User: A tryptophan on one of the target's helices stands out in this site, among other aromatic residues and a hydrophobic loop. The target is a lipid/polyisoprenoid-binding YceI-like domain-containing protein from Roseobacteraceae, and the binder is a nanobody, numbered sequentially along its chain.

Target: MRLANIILAGSLAAAPVYAAELAVPSGTYELKPTHSSLHWQVKHFGISNYTGSFTGLSATLELDAADPENSQLTATVNTASVDTGFPWPEAHDWNAEMAGPEWFNADAFPKAEFTATSLSMTGDNSGEMTGDLTFLGVTKPISMEVSLIGALGERKHADGAVMGFEAMAKFNRSDFGFGMLIPVASDEVTLFINAEFHQIVE

Starting nanobody: EVQLVESGGGLVQPGGSLRLSCAASDYPLRDYVNGWYRQAPGKGREFVAAIDLDGDLQYADSVKGRFTISRDNSKNTVYLQMNSLRAEDTAVYYCAAQDIDDLFGAYWGQGTQVTVSS

Expert: That tryptophan is target W94, and the loop includes G177 through A185. All structures and binding outcomes here are computed estimates, not measurements.

User: In the binder's CDR1, V33 rests against target V184. Is the V33P variant predicted to strengthen or weaken binding?

Expert: Predicted to weaken it. Proline touches target F45 instead, and binder R45 loses its salt bridge to target E102 and its backbone hydrogen bonds to G179 and M180. Proline's constrained backbone may shift the fit.

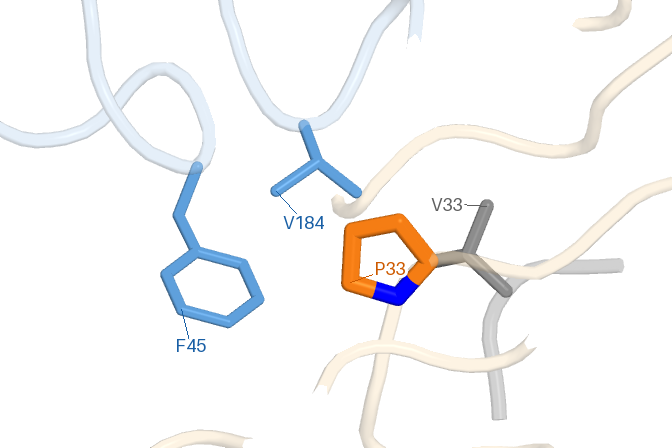
V33P near target F45 and V184, with the old side chain gray, the new one orange and target residues blue. Here and below, any dashes link polar atoms that lie close in one sampled model; only those that persist from model to model count as bonds in the text.

User: Binder Q98, in CDR3, lies against target L181 and V184. What consequence does Q98W have?

Expert: Predicted binding becomes weaker. Tryptophan keeps both partners and adds target F45, but binder Y37 leaves L181 and binder R45 loses its salt bridge. The bulky ring probably displaces the framework.

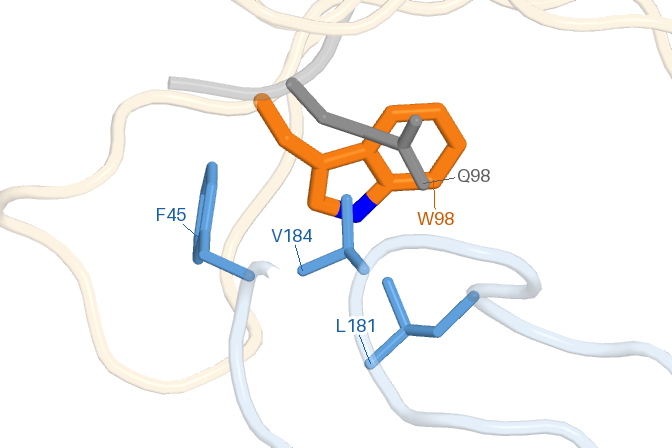
Q98W with target F45, L181 and V184.

User: Binder L103, also in CDR3, touches target Y50 and F86 and makes a backbone hydrogen bond to H44. Does L103I make it bind better?

Expert: Yes, predicted binding goes up. Isoleucine keeps Y50 and F86 and packs against H44 in place of the hydrogen bond. Its branching may fit this aromatic surface better. L103I joins the parent sequence, the running best on which each variant builds.

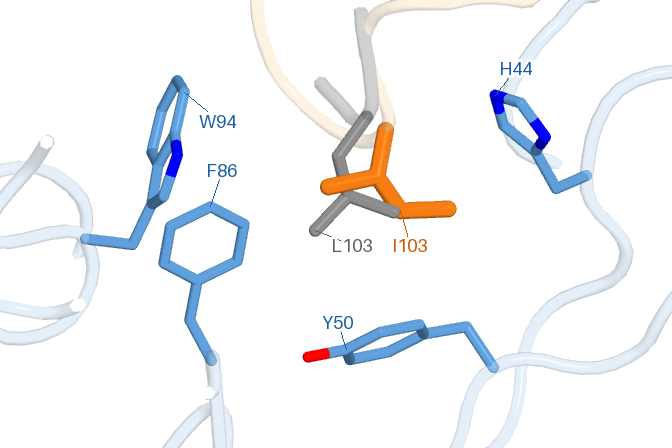
L103I with target H44, Y50, F86 and W94.

User: Binder Q58, in CDR2, sits on target P183, and binder D102, in CDR3, has a backbone hydrogen bond to H44. Do Q58Y and D102E together strengthen or weaken binding?

Expert: They are predicted to strengthen it, and both carry forward. Y58 stays on P183, while E102 only grazes H44. Aromatic rings stack well on proline, a plausible explanation, but neither edit can be credited alone.

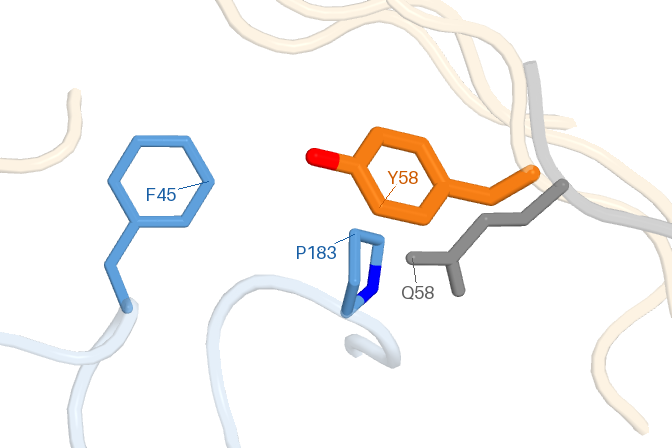
Q58Y with target F45 and P183.

User: Binder F104, in CDR3, nestles among target Y50, T84, W94, M98 and W103. What does F104S do?

Expert: Predicted binding becomes much weaker. Serine touches only target H92, and binder I103 comes away from H44 and Y50. A small polar group presumably cannot fill this hydrophobic pocket.

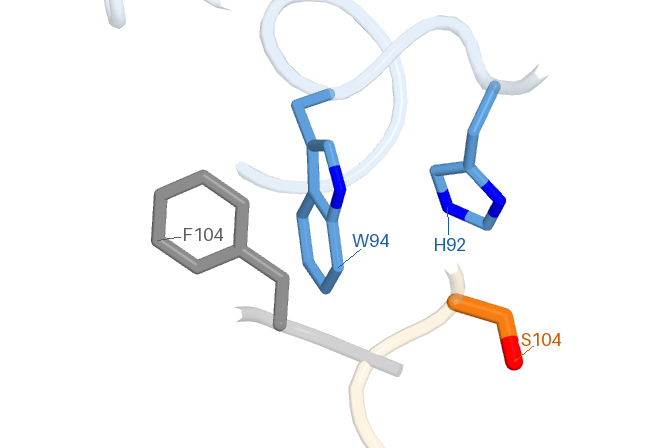
F104S with target H92 and W94.

User: Binder D52, in CDR2, contacts target F45, and binder E102 skims H44. Do D52R and E102P improve binding?

Expert: No, the variant is predicted to bind far worse. Arginine only brushes target F45, G46 and P183, and proline still skims H44. The charge reversal or a stiffened CDR3 could be responsible; the pairing leaves that open.

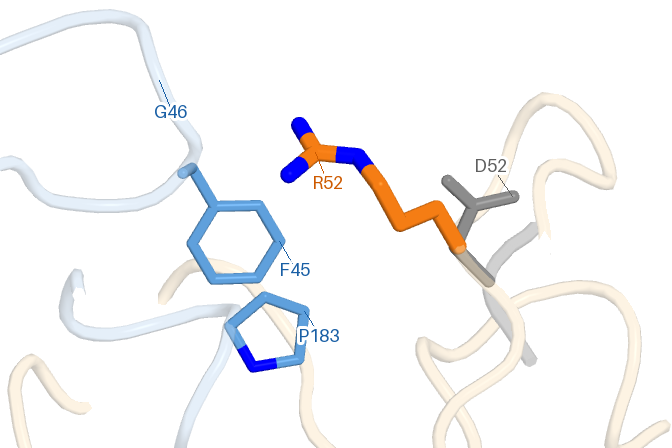
D52R with target F45, G46 and P183.

User: In the parent sequence, binder V33 now touches target F45 as well as V184. Is V33T expected to strengthen or weaken binding?

Expert: Expected to weaken it. Threonine keeps V184 but loses F45. It resembles valine in shape, so its hydroxyl probably suits this nonpolar patch less than a methyl does.

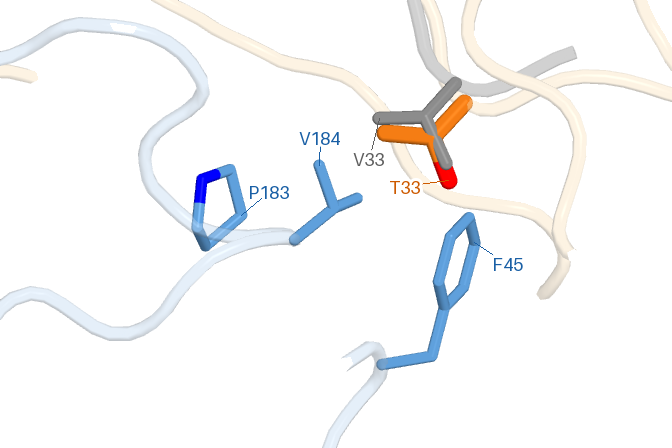
V33T with target F45, P183 and V184.

User: What about F104V, replacing the binder ring that sits among target Y50, T84, W94, M98 and W103?

Expert: Modelled binding becomes much weaker. Valine contacts only target H92, and binder I103 again leaves H44 and Y50. Hydrophobicity alone seems insufficient without the ring's size and shape.

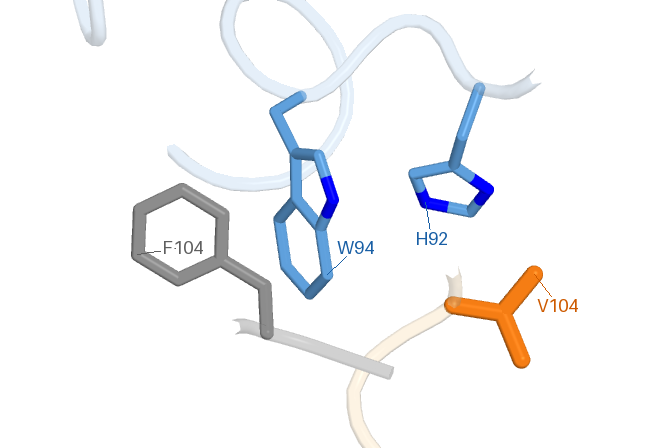
F104V with target H92 and W94.

User: Binder E102 has only slight contact with target H44. Does E102M help?

Expert: No, it is predicted to bind worse. M102 makes a backbone hydrogen bond to H44, while binder R45 loses one to target G179. These contacts offer no clear explanation.

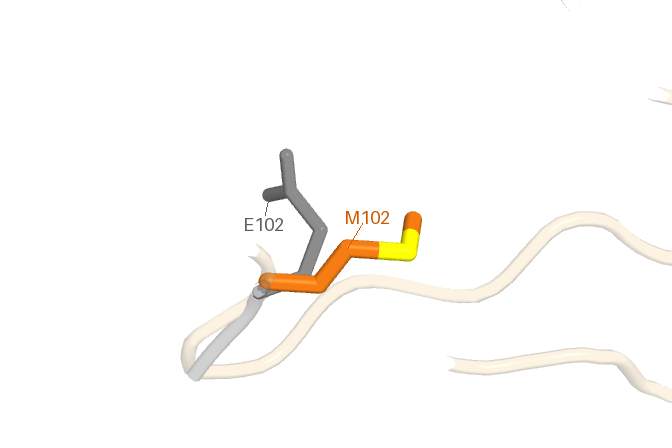
E102M, with no target residue close enough to be drawn.

User: Binder G105, in CDR3, just grazes target W94. Is G105L predicted to strengthen or weaken binding?

Expert: Predicted to strengthen it, so the parent sequence takes on G105L. Leucine packs against W94, probably covering ring surface that glycine leaves bare. Binder I103 also trades target F86 for A185, and F104 trades T84 for W40.

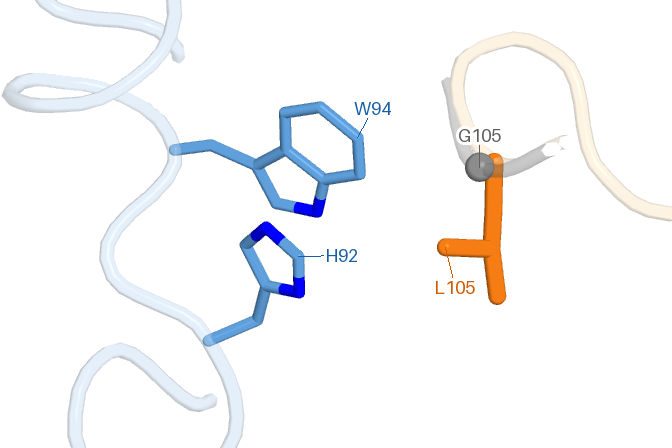
G105L with target H92 and W94.

User: Binder D101, in CDR3, lightly brushes target H44. What consequence does D101L have?

Expert: Essentially none; predicted binding is about the same, and the parent sequence keeps aspartate. Leucine also just brushes H44, suggesting this side chain contributes little.

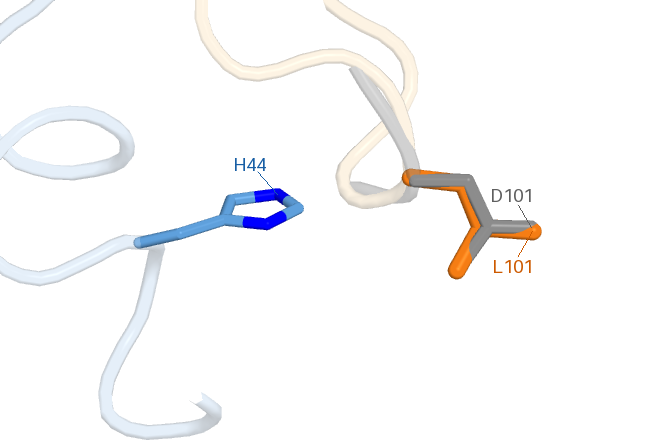
D101L with target H44.

User: Binder F104 now sits among target W40, Y50, W94, M98 and W103. Does F104E improve binding?

Expert: No, predicted binding drops sharply. Glutamate gives up those partners to touch and hydrogen-bond with target H92, and binder I103 loses H44 and Y50. Burying a charge in this pocket is likely too costly.

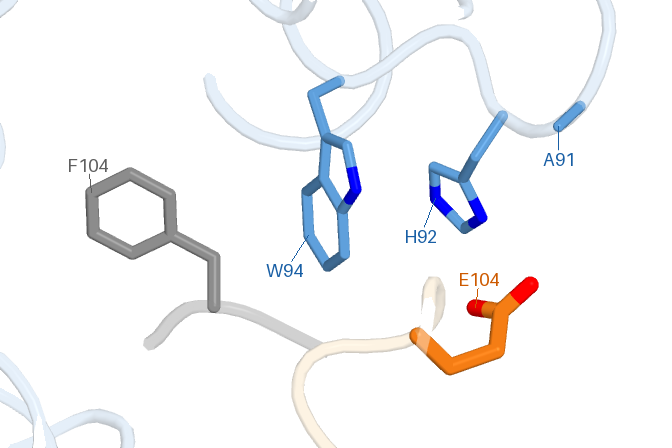
F104E with target A91, H92 and W94.

User: Binder V33 now contacts target F45, P183 and V184. On this parent sequence, does V33P strengthen or weaken binding?

Expert: It is predicted to weaken it greatly. No reliable bound arrangement emerges, so there are no new contacts to interpret. Proline lacks a backbone NH and may distort the end of CDR1.

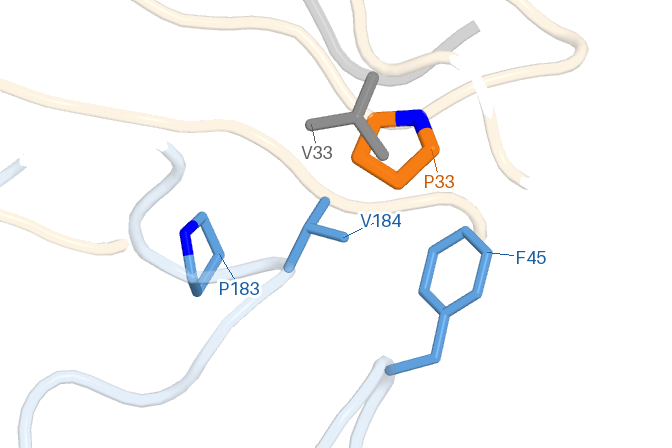
V33P with target F45, P183 and V184.

User: Binder Q98 touches target L181 and V184, and binder I103 touches H44, Y50 and A185. What follows from Q98F with I103T?

Expert: Computed binding becomes much weaker. F98 keeps both partners, but T103 only grazes H44, and the framework loses contacts with target G177 and G179. Crowding at 98 and lost hydrophobic packing at 103 could each contribute.

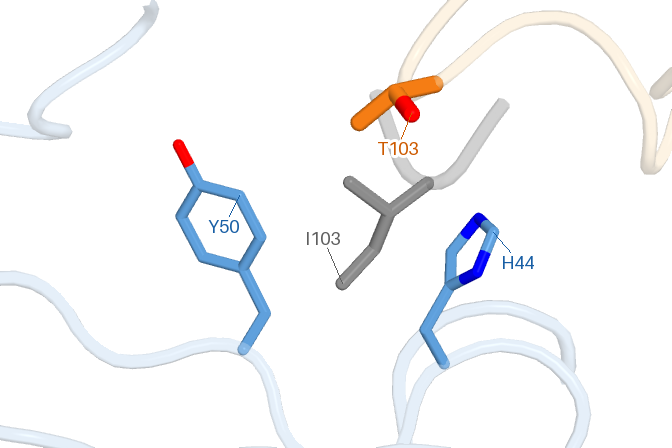
I103T with target H44 and Y50.

User: Binder F104 occupies the pocket of target W40, Y50, W94, M98 and W103, and binder L105 lies on W94. Do F104T and L105A make it bind better?

Expert: No, it is predicted to bind far worse. Alanine still touches W94, but threonine finds no lasting partner, and binder I103 leaves H44 and Y50. The other replacements of F104 point to the missing ring, though L105A may add to the loss.

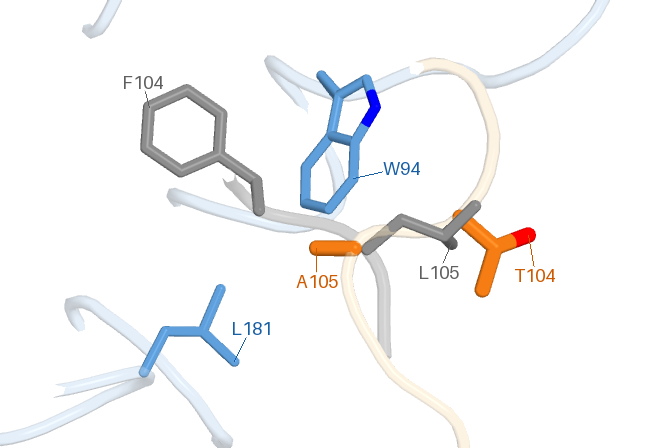
F104T and L105A with target W94 and L181.

User: Which design comes out best, and what does this target want?

Expert: The best carries Q58Y, D102E, L103I and G105L. It is predicted to bind far better than the start, with a confidently modelled interface.

Final nanobody: EVQLVESGGGLVQPGGSLRLSCAASDYPLRDYVNGWYRQAPGKGREFVAAIDLDGDLYYADSVKGRFTISRDNSKNTVYLQMNSLRAEDTAVYYCAAQDIDEIFLAYWGQGTQVTVSS

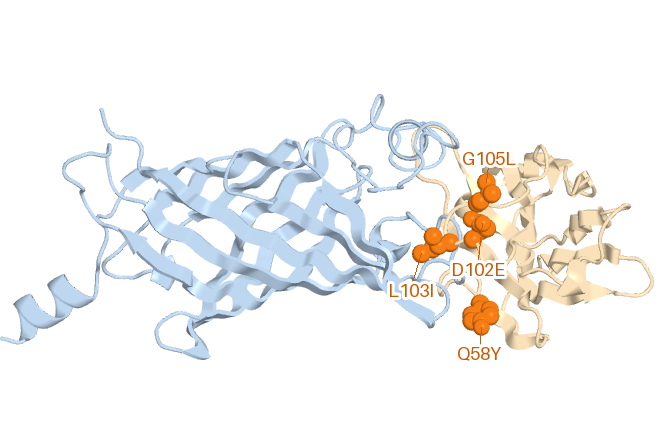
The final complex, with the target pale blue, the binder pale orange and side chains that differ from the start as orange spheres.

The predictions favor a hydrophobic CDR3 stretch: phenylalanine at 104 in the aromatic pocket, isoleucine at 103 against target H44 and Y50, and leucine at 105 on W94. They also favor nonpolar valine at binder 33 and glutamine at 98, both against target V184. Binder Y58, on target P183, and binder E102 are supported only as a pair, while 101 tolerates aspartate or leucine.

The binder's framework Y37, R45, F47 and W108 hold the target loop from G179 to I182, with R45 also forming a salt bridge to target E102, so those contacts look worth preserving. The predictions disfavor small or charged residues at binder 104, proline or threonine at 33, tryptophan at 98 and methionine at 102, along with the pairs D52R with E102P and Q98F with I103T.